The target was a saposin-like type B domain-containing protein from Hexamita inflata. Its binding site combined a helical surface, where hydrophobic side chains mingled with acidic ones, and a stretch of strands and loop near the N-terminus. The binder was a 118-residue nanobody.

Target sequence: MFQLIYVMLSNEIFKIDLKCDVCVIVIDSVYAYVEDQDNEQAVTEYLGKVCEYIPQDLFNWCEQMIQTYYQVLIQEIVEGHPPYEICQSLTLC

Starting nanobody: QVQLQESGGGLVQPGGSLRLSCAASGSIFFILAMGWYRQVPGKERELVATIKAHGETEFADSARGRFTISRGNAKNTVYLQMNNLKPEDTAVYYCWSLTFFTELSETWGQGTQVTVSS

Here is the predicted structure of the unmutated complex.
């Protein structure tokens, strides 16, 4: 089920698409912060804790997303696919 | 902490163009969106354009069709291409980012002056 979260920031309302935005950002962070993204073990270890860096309101969604797509995410990341394309293939975008 | 550095402002004649740049730097952070706001003295700061990490954009009505927003290859940089500038576009333009690392937070640049006059 898709959920949109609206956040008031600087008197503006911003839409956060939990499925697409969280998916893309999690994968971007792997490419930004994991030195050896070809290394399946390194990617697996990072994905196991990445949701700790996500705001608490989004933590449960992040954990559910990772758990649901765990093997596919690892495979696609190790193969170096672009984050938006990965998330589209999982129908999260 | 995240820091934003703008550049590219200046004086331009009506109908001219400017390109604003903004680079984000600092500690580990997750950028959800970046964008630009502007402010004329005595008025409220207003949205100009935003772009999300996955490329979705939003524009104020006054900017739509004349301005474009894009992200750099490193994804920590945002550009605002402003075409067909009008005197009404004169303002201080602020880079803005929405990031999160354990919590959502906004970060603002120091602003760059854009002046459109003949």
């Amino acid at each position: 089920m898709f959920q949109l979260i609206y956040v008031m920031l600087s008197n503006e309302i911003f839409k956060i698409d939990l499925k697409c935005d969280v998916c893309v950002i999690v994968i971007d962070s792997v490419y930004a912060y994991v030195e050896d993204q070809d290394n399946e073990q390194a990617v697996t270890e990072y994905l196991g804790k990445v949701c700790e860096y996500i705001p608490q309101d989004l933590f449960n969604w992040c954990e559910q997303m990772i758990q649901t797509y765990y093997q596919v995410l690892i495979q696609e990341i190790v193969e170096g696919h672009p984050p938006y394309e990965i998330c589209q293939s999982l129908t999260l975008c | 902490q995240v820091q934003l550095q703008e550049s590219g402002g200046g004086l331009v004649q009506p109908g001219g163009s400017l390109r604003l740049s903004c680079a984000a730097s600092g500690s580990i952070f997750f950028i959800l969106a970046m964008g630009w706001y502007r402010q004329v003295p005595g008025k409220e700061r207003e949205l100009v354009a935003t772009i999300k990490a996955h490329g979705e954009t939003e524009f104020a009505d006054s900017a739509r069709g004349r301005f474009t927003i894009s992200r750099g290859n490193a994804k920590n940089t945002v550009y605002l291409q402003m075409n067909n500038l009008k005197p009404e576009d004169t303002a201080v333009y602020y880079c803005w980012s929405l990031t999160f690392f354990t919590e959502l937070s906004e970060t603002w640049g120091q602003g760059t002056q854009v002046t459109v006059s003949s």

Residues are numbered sequentially along each chain, not by an antibody scheme. At the start, the nanobody's CDR1 loop lay against the target's helices around Ile25, and CDR2 gathered around target Asp21. CDR3 stretched from the target's strands across to its Tyr53 and Pro55. Nothing here was measured in an experiment: the structures and the effects on binding are all computational predictions. At each step, a script made one or two replacements in the best design so far.

The first step combined L32K in CDR1 with F100M in CDR3. Leu32 had rested against target Ile16, Asp21 and Ile25, and Phe100 against target Ile25 and Pro55. The binding prediction for the pair was a loss, and it was dropped. The variant could not be placed reliably on the target. Putting a charge between two isoleucines may have cost more than the nearby aspartate could repay, but losing the aromatic ring could also have mattered.

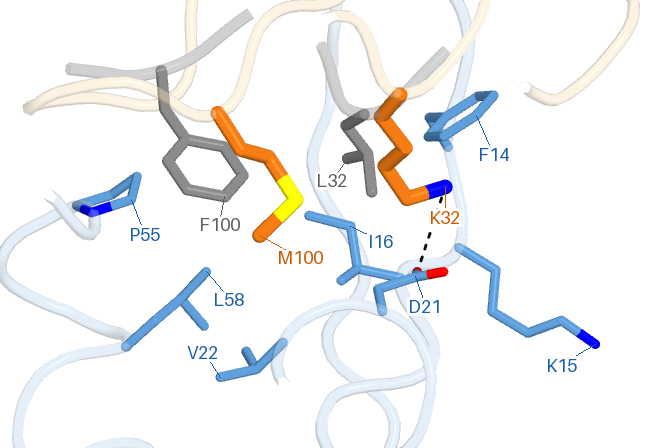
L32K and F100M near target Ile16, Asp21 and Pro55, with old side chains in gray, new ones in orange and target residues in blue. Dashes in these pictures mark polar contacts in a single prediction; some don't hold up in repeat predictions, and the text doesn't count them.

Step two was W96F, shrinking a CDR3 tryptophan that leaned on target Phe14. Predicted binding held, and the starting design stayed in place. Phe96 made no consistent contact, and binder Leu98 lost touch with target Leu9. The contacts did not explain why these losses cost so little.

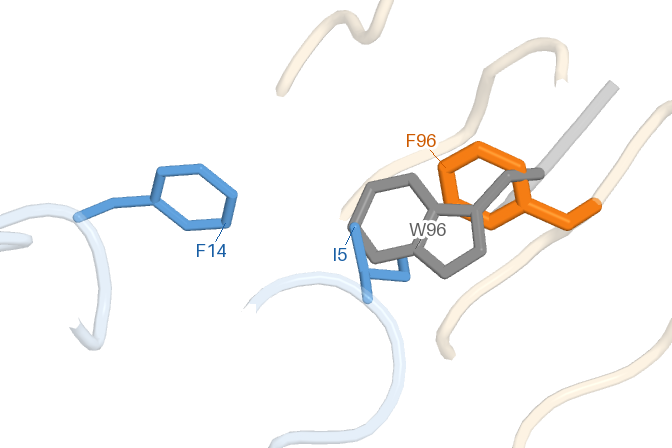
W96F beside target Ile5 and Phe14.

Step three changed two CDR1 neighbours, with F29P and F30Y. The backbone of Phe29 had hydrogen-bonded to target Tyr33, while Phe30 sat among target Ile25, Ser29, Val50, Tyr53 and Ile54. The pair was a predicted loss for binding and was discarded. No trustworthy structure emerged. Proline may have constrained the loop, or the added hydroxyl may have suited its mostly hydrophobic surroundings poorly.

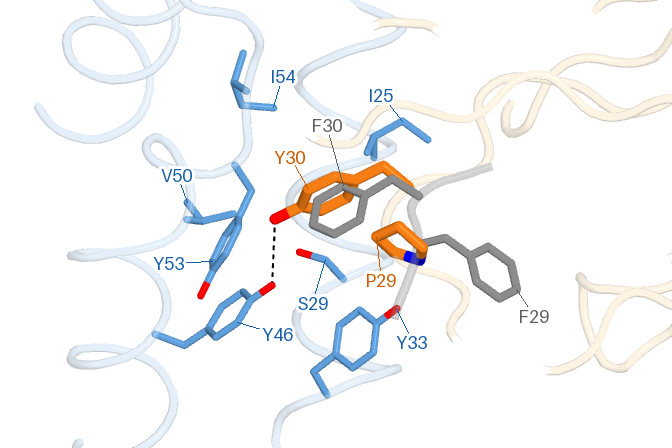
F29P and F30Y with target Ile25, Tyr33, Val50 and Tyr53.

Step four paired F29N with A53E. Phe29 had its backbone bond to target Tyr33, and Ala53 in CDR2 only grazed target Val24, Ile25 and Asp28. In this variant, interaction with the target was predicted to be disfavoured, so neither replacement stayed. Its position on the target was uncertain. Repulsion between the new glutamate and target Asp28 was one plausible cause, though it could not be separated from the CDR1 change.

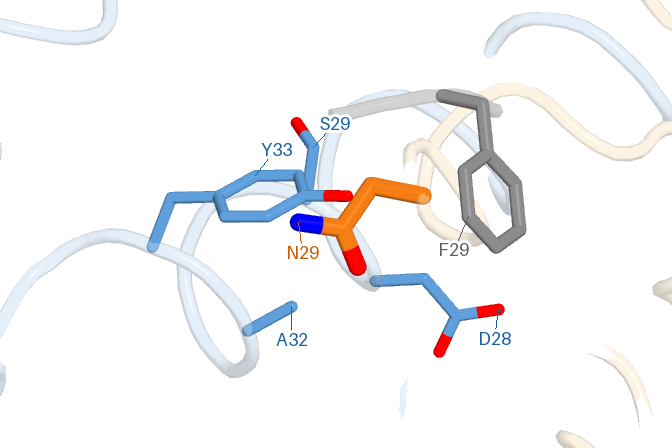
F29N, overlaid on the earlier design's pose, near target Asp28, Ser29 and Tyr33.

Step five brought F100N and T102I into CDR3. Phe100 had covered target Ile25 and Pro55, and Thr102 shared a backbone-to-backbone hydrogen bond with target Tyr53. Carrying both, the nanobody was expected to bind worse than the best design so far, and they were set aside. There were no dependable contacts to inspect, but a small, polar asparagine seemed a poor substitute for a ring on a hydrophobic surface.

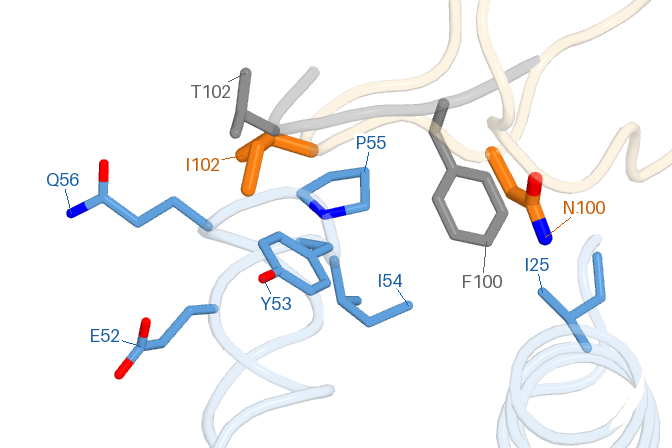
F100N and T102I, overlaid on the earlier pose, near target Ile25, Tyr53 and Pro55.

Step six tried L98Y and E106S, also in CDR3. Both original residues touched target Leu9, and Glu106 hydrogen-bonded to target Ser10. The computed verdict was a loss of binding, and the pair went no further. The model gave no clear placement. Tyrosine might have crowded the strand, or serine might have been too short to keep the hydrogen bond.

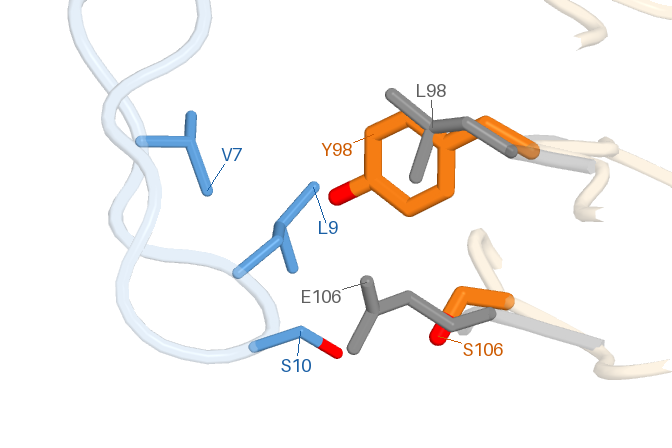
L98Y and E106S, overlaid on the earlier pose, beside target Val7, Leu9 and Ser10.

Step seven combined I28V in CDR1 with E58K in CDR2. Ile28 had touched target Tyr33, whereas Glu58 had no regular partner. Predicted binding improved, making this the best design so far. Val28 made no lasting contact, but Lys58 formed a salt bridge with target Glu12 and a hydrogen bond to the backbone of target Ile13. The binder's framework Glu44 also gained a hydrogen bond to target Asn11. Reversing a charge opposite an acidic residue was the likelier explanation, although neither replacement was tested alone.

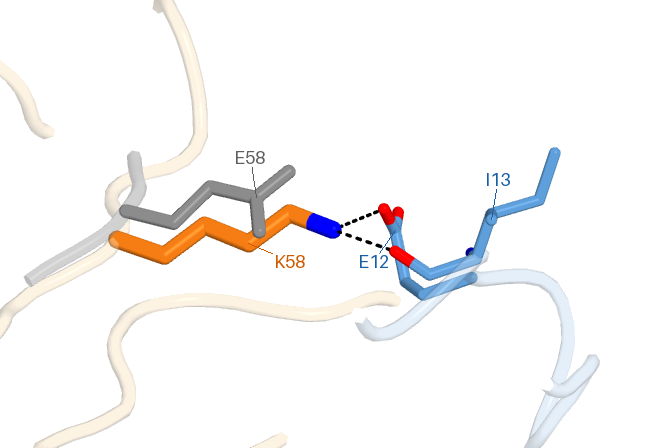
E58K beside target Glu12 and Ile13.

Step eight was A53V, enlarging the CDR2 alanine that now brushed target Val24 and Asp28. The replacement was computed to be neutral for binding and was not kept. Val53 did settle against target Val24, but that small addition of hydrophobic contact apparently counted for little.

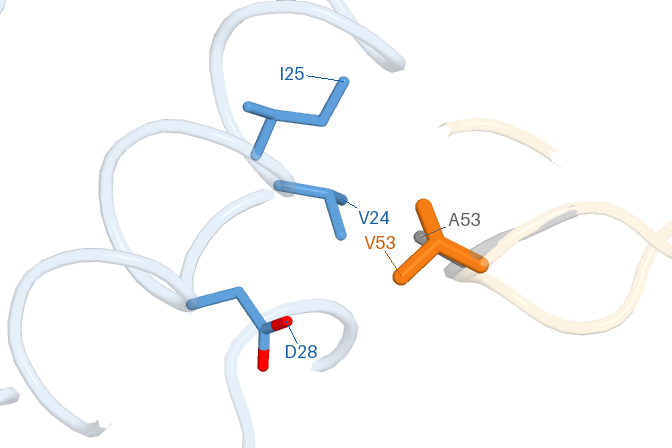
A53V near target Val24, Ile25 and Asp28.

Step nine joined F30K with E106Y. Phe30 lay among target Ile25, Ser29, Val50 and Tyr53, and Glu106 still met target Leu9 and Ser10. Under this variant, the modelled interaction was strongly disfavoured, and it was rejected. No reliable complex was found. Burying a lysine in a hydrophobic patch was probably expensive, and losing the glutamate's hydrogen bond may have added to the cost.

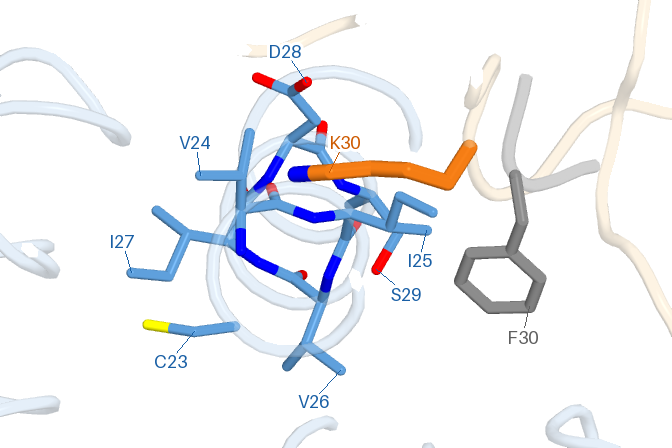
F30K, overlaid on the earlier pose, along the target helix from Cys23 to Ser29.

Step ten made F30Y alone, adding a hydroxyl to the ring that touched target Ile25, Ser29, Val50 and Tyr53. With it, the nanobody was predicted to bind worse than the best design so far, so phenylalanine remained. Tyr30 gained a hydrogen bond to target Tyr46 but lost contact with target Val50. The new bond apparently did not repay the disturbed packing and the cost of taking a hydroxyl out of water.

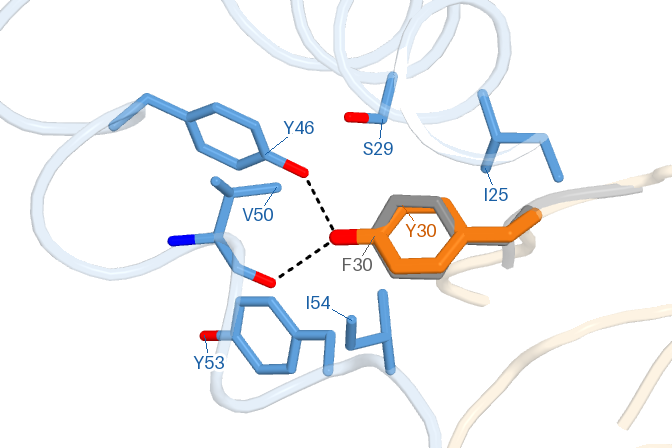
F30Y among target Ile25, Ser29, Tyr46, Val50 and Tyr53.

Step eleven combined F30L with F100Y. Phe30 occupied the same helical patch, while Phe100 now lay against target Ile25, Ile54, Pro55 and Leu58. The prediction was a gain in binding, and both replacements were carried forward.

The nanobody shifted on the target. Leu30 took over contact with target Ile25 and Pro55, while Tyr100 met target Leu18, Asp57 and Leu58 and hydrogen-bonded to that aspartate. Binder Phe29 reached target Tyr53 and Ile54, and binder Ala53 reached target Ile25. In exchange, binder Leu32 left target Ile25, and binder Lys52 lost its packing and salt bridge with target Asp21. The smaller leucine may have allowed a new fit that the tyrosine's hydroxyl secured, but the credit belonged to the pair.

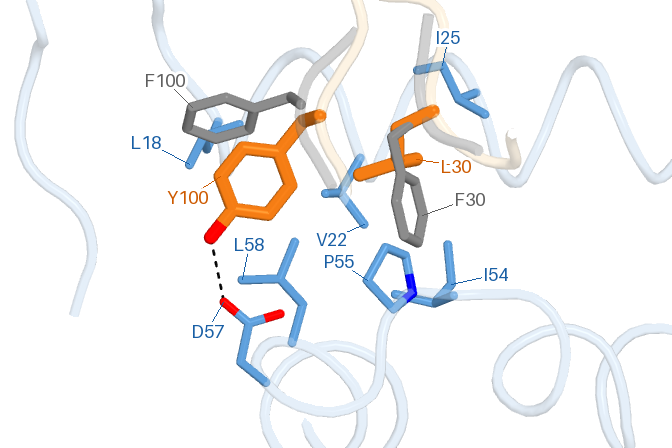
F30L and F100Y, with the old binder overlaid on the new pose, near target Leu18, Ile25, Pro55 and Asp57.

Step twelve was W96V, removing the CDR3 ring system that rested on target Phe14. Computed binding worsened, and tryptophan stayed. Val96 touched target Leu9 instead, as did binder Tyr37, which also bonded to that residue's backbone. However, binder Leu98 lost target Leu9, and binder Lys58 and Glu106 lost their hydrogen bonds to target Ile13 and Ser10. Since phenylalanine had been tolerated earlier, aromatic bulk here may have helped seat the nanobody along the strands.

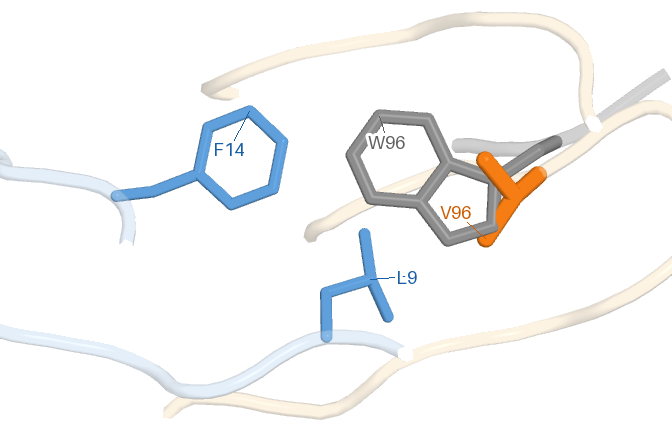
W96V beside target Leu9 and Phe14.

Step thirteen made T102I and L104E in CDR3. Thr102 now only skimmed target Asp57, and Leu104 sat against target Val7. Together they were a modelled loss for binding and were not retained. Ile102 remained marginal, while Glu104 scarcely reached target Ile5, Val7 and Ile16. Binder Asn73 replaced binder Lys75 against target Asp28, and binder Lys58 lost its bond to the target backbone. A charge facing hydrophobic strand residues was a likely problem, though isoleucine could not be cleared.

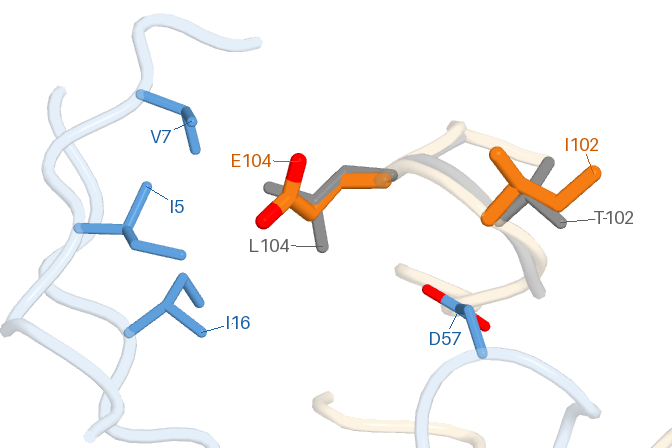
T102I and L104E with target Ile5, Val7, Ile16 and Asp57.

Step fourteen returned to A53V, with the alanine now resting on target Ile25. In this variant, interaction was predicted to be favoured, and it became the best design so far. Val53 pressed against both Asp21 and Ile25 of the target. The same replacement had been neutral in step eight, so the intervening shift had probably brought it to a space that two extra methyl groups could usefully fill.

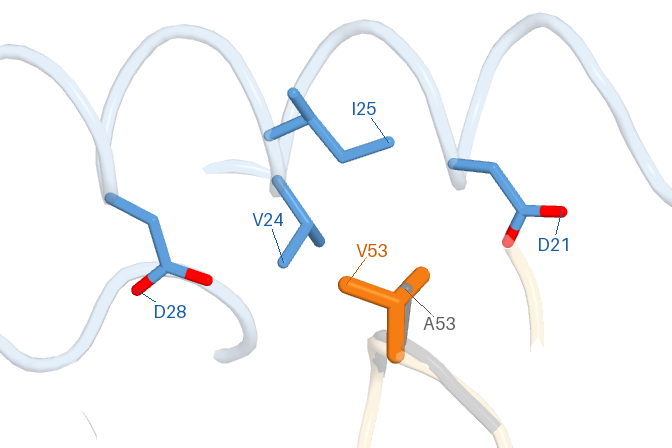
A53V among target Asp21, Val24, Ile25 and Asp28.

Step fifteen was H54K in CDR2, where histidine touched target Cys20, Val24 and Tyr84. Carrying it, the nanobody was expected to bind much like the best design so far, which was left unchanged. Lys54 kept target Cys20 and Tyr84 but gave up Val24. Its long hydrocarbon stem may have stood in for much of the ring.

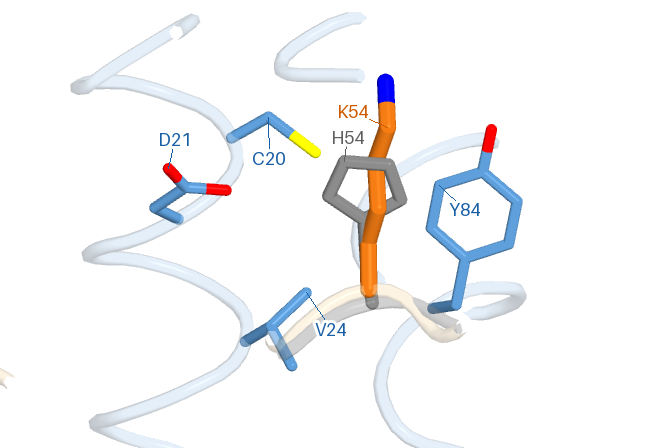
H54K near target Cys20, Asp21, Val24 and Tyr84.

Step sixteen paired A33V in CDR1 with K52Q in CDR2. Ala33 had no consistent contact, and Lys52 hydrogen-bonded to the backbone of target Lys15. The binding prediction was essentially no change, and the pair was not adopted. Gln52 preserved that bond, Val33 reached target Phe14, and binder Val28 and Leu32 found extra hydrophobic contacts. Those gains may have been offset elsewhere, as binder Lys58 lost its salt bridge, Glu44 its hydrogen bond and Leu104 its hold on target Val7.

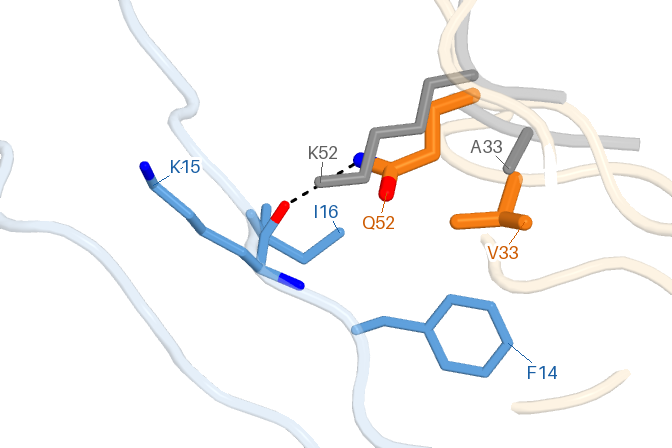
A33V and K52Q beside target Phe14, Lys15 and Ile16.

Step seventeen put L30R and L32Y into CDR1. Leu30 had covered target Ile25 and Pro55, and Leu32 touched target Asp21. Predicted binding worsened sharply, and the variant was dropped. It had no credible placement on the target. As in step nine, a positive charge at binder position 30 may have been incompatible with the hydrophobic patch, though both times a new tyrosine elsewhere could have shared the blame.

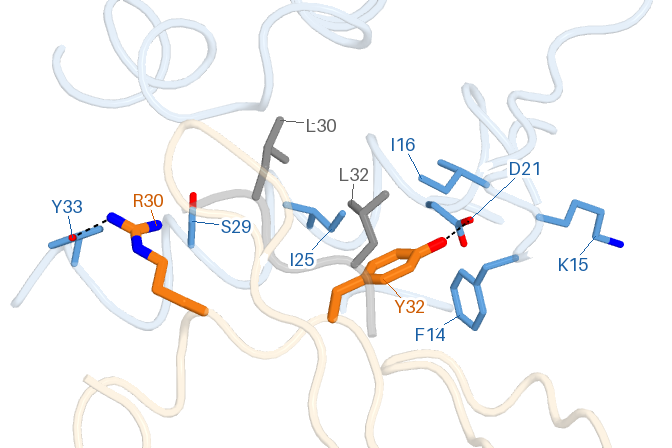
L30R and L32Y near target Ile16, Asp21, Ile25 and Ser29.

The best design overall came from step fourteen and carried I28V, F30L, A53V, E58K and F100Y. It was predicted to bind far better than the starting nanobody, with moderate confidence in the modelled interface.

Final nanobody: QVQLQESGGGLVQPGGSLRLSCAASGSVFLILAMGWYRQVPGKERELVATIKVHGETKFADSARGRFTISRGNAKNTVYLQMNNLKPEDTAVYYCWSLTYFTELSETWGQGTQVTVSS

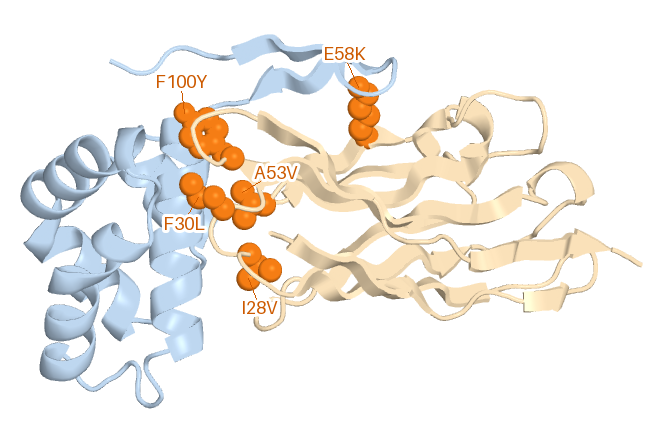
The whole final complex, with the target in pale blue, the nanobody in pale orange and the side chains that differ from the start as orange spheres.

For this target, the predictions favoured hydrophobic cover over the helical patch around Ile25, Ile54 and Pro55. The binder supplied it with Phe29 and Leu30, joined by Val53 once the pose had shifted. Alongside Leu30, binder Tyr100 offered a ring for target Leu18 and Leu58 and a hydrogen bond for Asp57. Along the strands, the preferred binder had an aromatic residue at position 96, leucines at 98 and 104, Glu106 bonding to target Ser10, and a positive charge at 58 facing target Glu12. Binder positions 52 and 54 seemed more forgiving, accepting glutamine and lysine respectively.

The predictions argued most directly against tyrosine at binder position 30 and a small valine at 96. Paired replacements also cautioned, less conclusively, against charges at 30, 32, 53 and 104 and a small polar residue at 100. Overall, they favoured keeping the hydrophobic contacts hydrophobic and adding polar groups where an acidic target partner was within reach.